# Exploring a nanobody interface with a GNAT family N-acetyltransferase

Our target is a GNAT family N-acetyltransferase: MNFSSFPKIKTERLLLRKIEESDAPVILYLRSDETINQFIERPENRKTKTLEQALQFITDINQDFENNKSVTWGIVYNNQPELIGTICFWNFSDNHTIAEVGYGLSPEFQNKGIMTEVLQRIIDFGFNELKLAKIEAFTHTKNENSRKLLEKCGLQFIQDRKDDDNDSNVIYEILN

Our starting nanobody, numbered sequentially along its chain, is: EVQLVESGGGLVQAGGSLRLSCVASGITGGLNRVAWYRQPPGNERDWVATIVYEFADYADSVKGRFTVSRDNAKNTLYLQMNSLEPEDTATYYCWDNVHRIWGQGTLVTVSS

Every structure and outcome here is a computed prediction, and none has been checked by experiment.

## 1. V52L

We begin in the binder's CDR2, lengthening V52, which rests against target P25, V26 and Y29. The prediction for V52L with this target: strongly unfavorable compared with the starting design, our reference. No reliable binding pose emerges, perhaps because leucine needs more room than this spot offers.

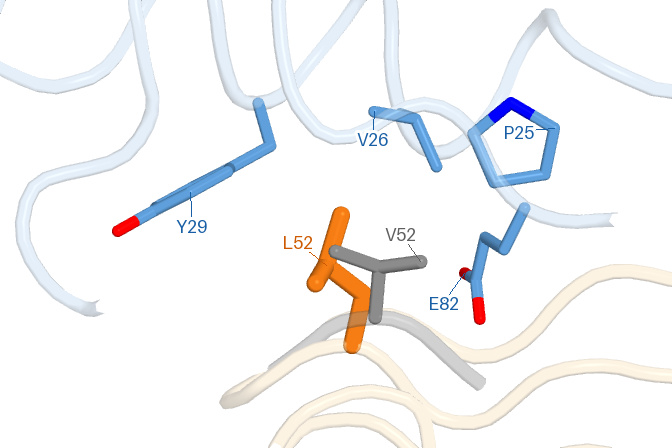
V52L near target P25, V26, Y29 and E82, with the old side chain gray, the new one orange and target residues blue. Each close-up shows one of several predicted models, with close polar atoms joined by dashes; the text counts only contacts that most of the models share.

## 2. Y53R

Next door, binder Y53 lies against target Y29 and E108 and hydrogen-bonds to the latter. With arginine there, the modelled interaction loses much of its strength against the reference. We might expect a salt bridge to E108, but the candidate cannot be placed with confidence. The aromatic ring may matter more than an opposite charge.

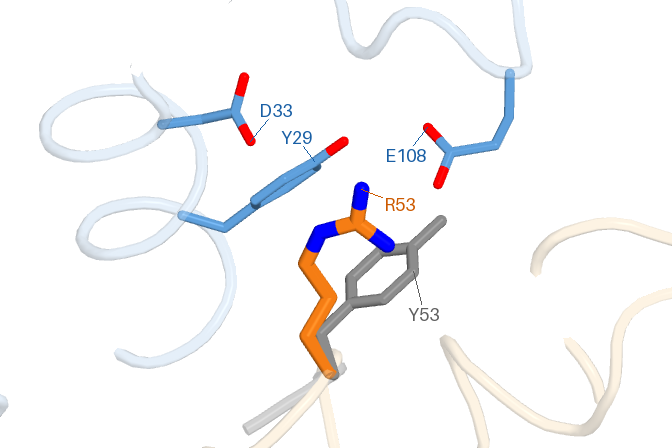
Y53R beside target Y29, D33 and E108.

## 3. R33E

This mutation reverses a charge in CDR1. Binder R33 forms salt bridges with target E82 and E108, and hydrogen bonds with S106 and the L83 backbone. Judged against the reference, the predicted hold is far looser. We get no dependable pose, and repulsion from the two target glutamates is a plausible cause.

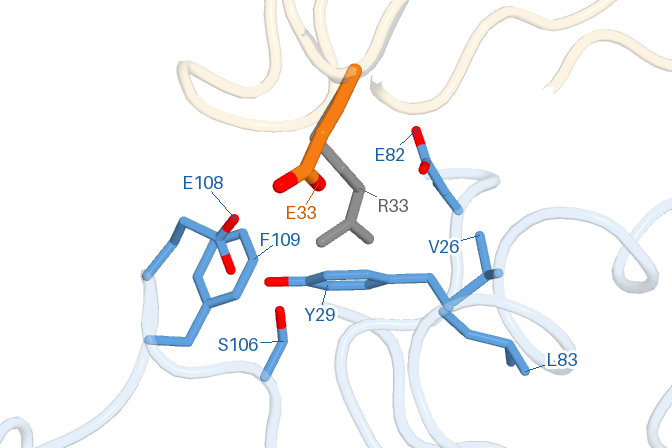
R33E laid onto the reference pose, among target residues including E82, L83, S106 and E108.

## 4. D57S

Back in CDR2, binder D57 touches target P25 and L51. Serine shortens the side chain and removes its charge. In this candidate, the computed interaction is weakened. The pose is uncertain, so we have no contacts to explain why.

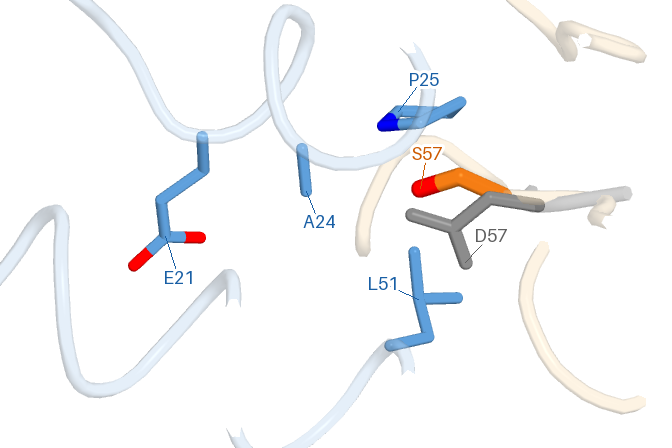
D57S near target E21, A24, P25 and L51.

## 5. R100K

In CDR3, binder R100 lies along target Y77 and Q80 and hydrogen-bonds to Q80. Lysine keeps its positive charge. The prediction for this pairing: strongly unfavorable. No convincing pose appears, which suggests that charge alone cannot replace arginine's broad, flat guanidinium group.

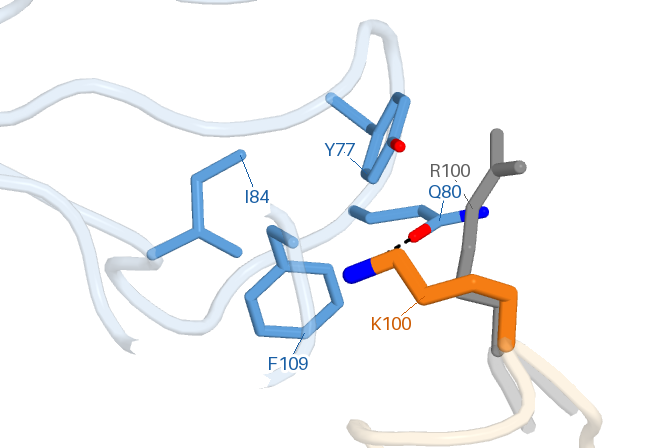
R100K with target Y77, Q80, I84 and F109.

## 6. Y53V

We return to binder Y53, the partner of target Y29 and E108, and put in a small branched residue. The predicted interaction loses strength against the reference. V53 still touches Y29 but no longer reaches E108. Elsewhere, binder T50, D57 and W95 lose contact with target P25, L51 and P81, respectively, so tyrosine may help seat the whole nanobody.

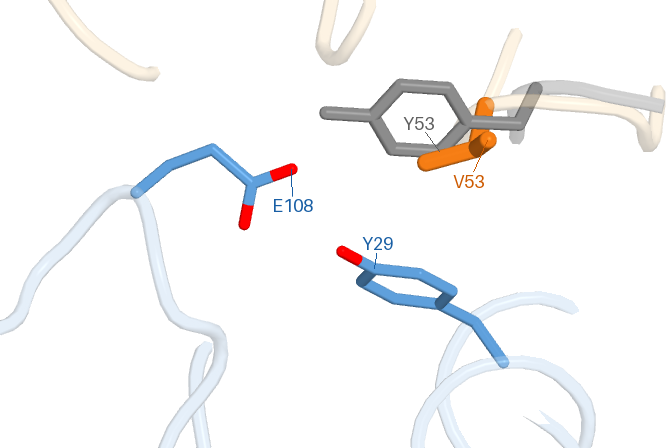
Y53V beside target Y29 and E108.

## 7. R33W

Now binder R33, with its salt bridges to target E82 and E108, becomes a large neutral aromatic. Judged against the reference, the modelled hold is far firmer, and this candidate becomes our new reference.

W33 spreads across target V26, Y29, L83, S106, E108 and F109. Binder Y37 and T50 gain hydrogen bonds to E82, and binder N97 gains one to the L83 backbone. Despite the glutamates, this appears to be a largely hydrophobic pocket, which the indole fills while other residues satisfy E82.

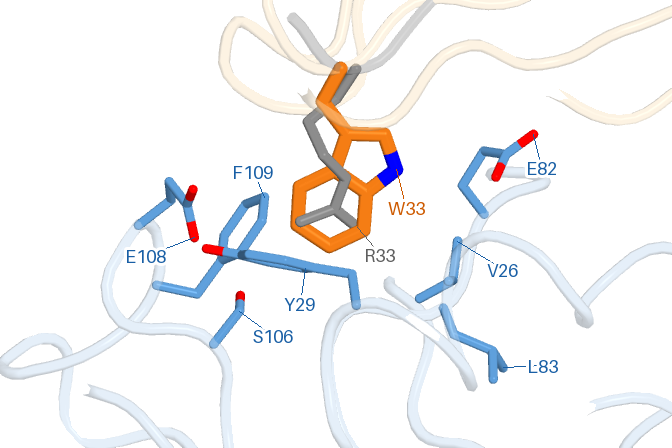
R33W among target V26, Y29, E82, L83, S106, E108 and F109.

## 8. W33V

We next trade that tryptophan, which reaches from target V26 and Y29 to F109, for valine. In this candidate, the predicted interaction is greatly weakened, and no trustworthy pose remains. Being hydrophobic seems insufficient here: valine is probably too small to span the pocket.

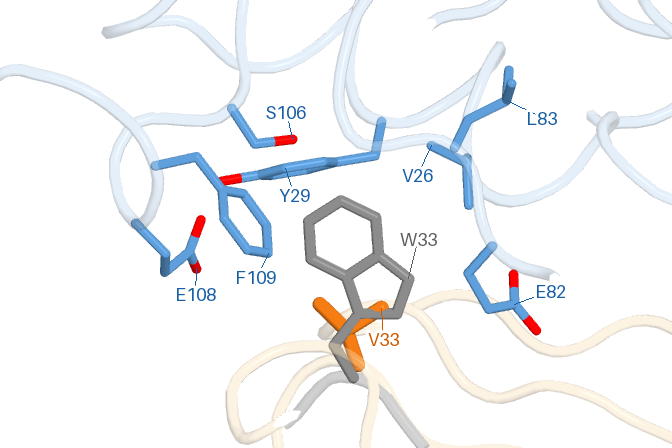
W33V among target residues including V26, Y29, L83 and F109.

## 9. N97Q

In CDR3, binder N97 touches target E82 and hydrogen-bonds to the L83 backbone. Glutamine extends it by one carbon. The prediction for N97Q: essentially no effect. Q97 bonds to the backbones of both residues and touches E82 and F109. These added contacts bring no clear benefit, and we keep N97.

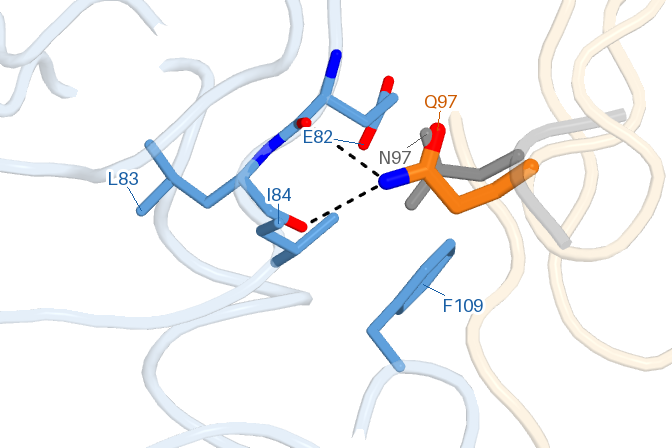
N97Q near target E82, L83, I84 and F109.

## 10. R100H

In the present reference, binder R100 contacts target Y77, Q80 and F109, with a hydrogen bond to Q80. With histidine, the computed interaction loses a great deal of strength. We have no reliable pose to inspect, but the shorter side chain may be unable to cover the same patch.

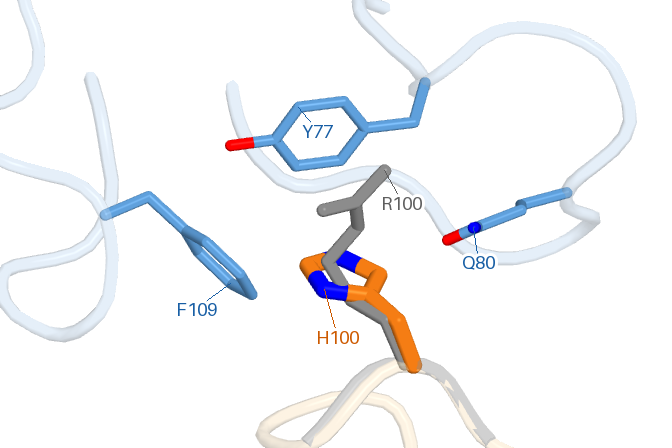
R100H with target Y77, Q80 and F109.

## 11. V98W

Binder V98, also in CDR3, leans on target E108, and here it grows into tryptophan. Compared with the reference, the expected hold is much looser. The candidate finds no well-defined placement, possibly because the indole crowds the target loop around E108.

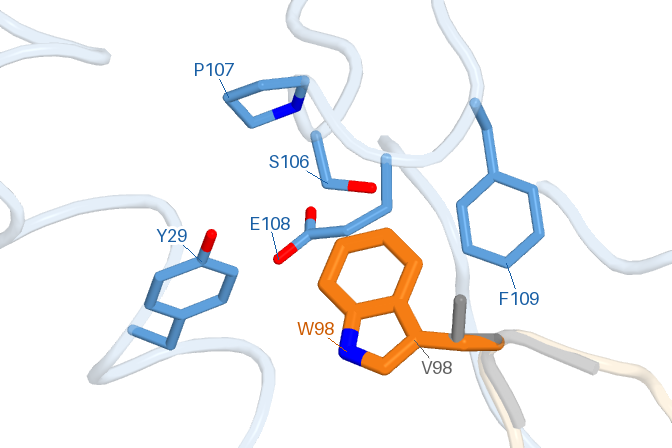
V98W laid onto the reference pose, near target Y29, S106, P107, E108 and F109.

## 12. D57Y

This mutation puts a ring where binder D57 meets target P25 and L51. In the D57Y candidate, the modelled interaction is greatly weakened. Y57 keeps both partners and adds target A24 and L55. However, binder V52 loses target V26, binder F55 loses target Y29, and binder N97 loses its bond to L83. The ring may win local contacts by nudging the rest of the nanobody out of position.

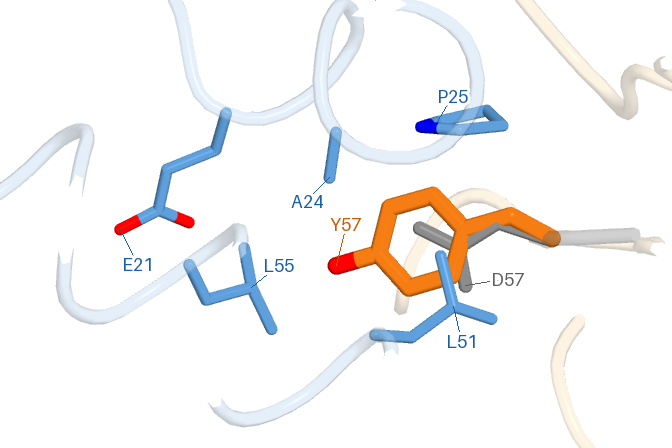
D57Y among target E21, A24, P25, L51 and L55.

## 13. D57G

At the same position, we remove the side chain facing target P25 and L51 altogether. The prediction for D57G: favorable. It joins R33W in the reference.

G57 only grazes those two residues, while binder framework residue W47 gains contact with P25 and binder V52 loses target V26. Glycine may let the surfaces settle together differently. Since serine was predicted to weaken binding, albeit before R33W, we cannot simply credit smaller size or lost charge.

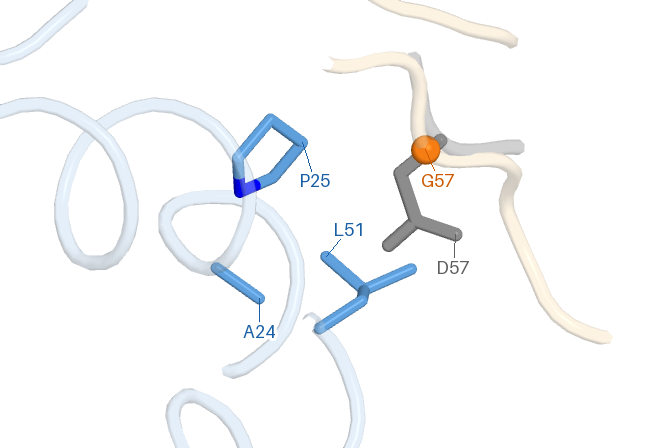
D57G near target A24, P25 and L51.

## 14. R100T

Binder R100 still rests on target Y77, Q80 and F109, though now without the hydrogen bond. With threonine, the predicted interaction loses strength against the reference. T100 touches only Q80, presumably because it is too short to reach the two aromatic rings.

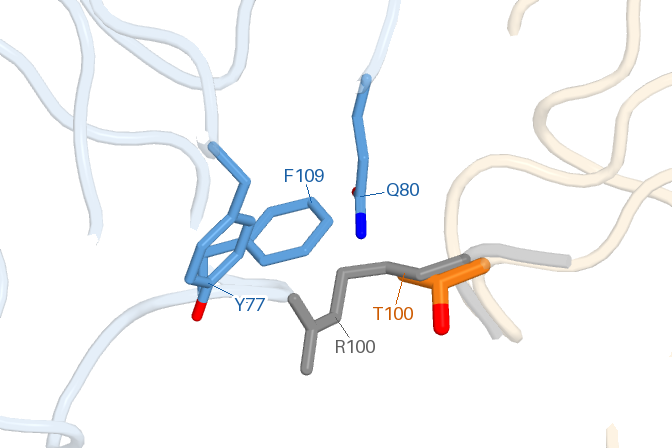
R100T with target Y77, Q80 and F109.

## 15. N97I

Binder N97, which now contacts only target E82, becomes the branched, nonpolar isoleucine. Judged against the reference, the computed hold is far looser. I97 touches E82 and F109, while binder R100 loses F109. Isoleucine may displace that arginine, and it lacks the amide that lets asparagine or glutamine sit comfortably beside polar groups.

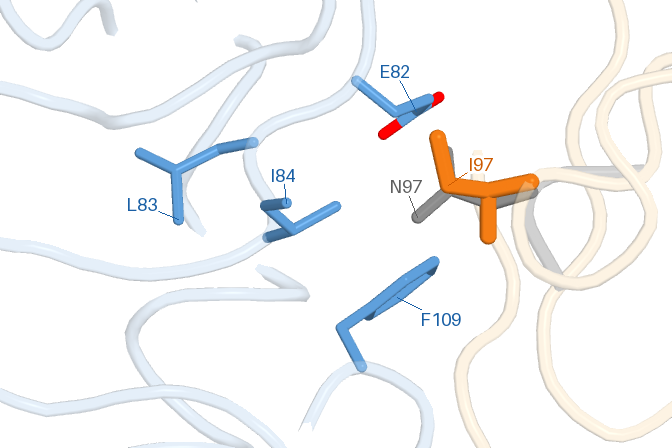
N97I near target E82, L83, I84 and F109.

## 16. W95Y

In CDR3, binder W95 covers target Q80, P81 and E82, and we exchange it for a smaller aromatic. In this candidate, the predicted interaction is roughly preserved. Y95 keeps those partners, and both it and binder W102 gain hydrogen bonds to Q80, but binder R100 slips off Q80 and F109. Gains and losses seem to cancel, so W95 stays.

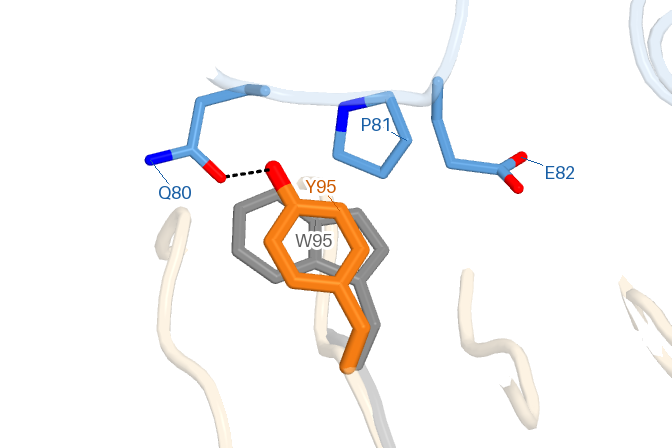
W95Y beside target Q80, P81 and E82.

## What this target wants from a binder

Our best design carries R33W and D57G. Its interface is modelled with confidence, and it is predicted to bind far better than the starting nanobody.

Its sequence is: EVQLVESGGGLVQAGGSLRLSCVASGITGGLNWVAWYRQPPGNERDWVATIVYEFAGYADSVKGRFTVSRDNAKNTLYLQMNSLEPEDTATYYCWDNVHRIWGQGTLVTVSS

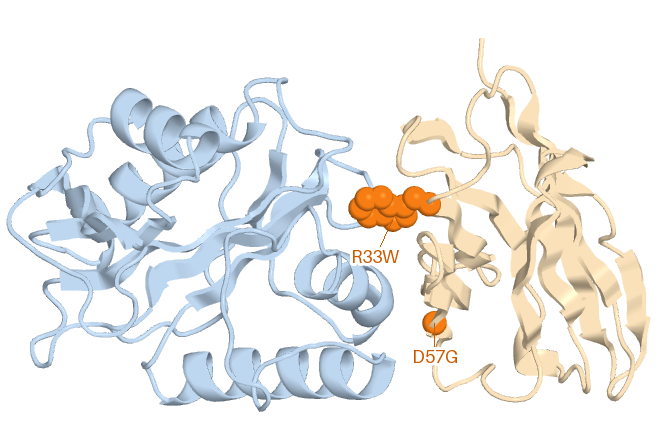
The whole final complex, with the target pale blue, the binder pale orange and the R33W and D57G sites as orange spheres.

Above all, the predictions favor tryptophan at binder position 33. In the final design it covers target V26, Y29, S106, E108 and F109, and joins binder Y37 and T50 in hydrogen-bonding to target E82.

In CDR2, they favor compact V52 against target P25 and Y29, Y53 bridging target Y29 and E108, and glycine at 57. In CDR3, they favor arginine at 100, stretched across target Y77, Q80 and F109, over every replacement tried. There is some freedom at 95, where tryptophan and tyrosine fare alike, and at 97, where either amide serves. Binder W47, F55 and W102 add aromatic contacts, though we have not varied them.

The predictions argue against an acidic or small residue at 33, losing the tyrosine at 53, isoleucine at 97, and extra bulk at 52, 57 or 98. They also teach us to look beyond the mutated residue, because a side chain can gain contacts while its neighbors lose theirs.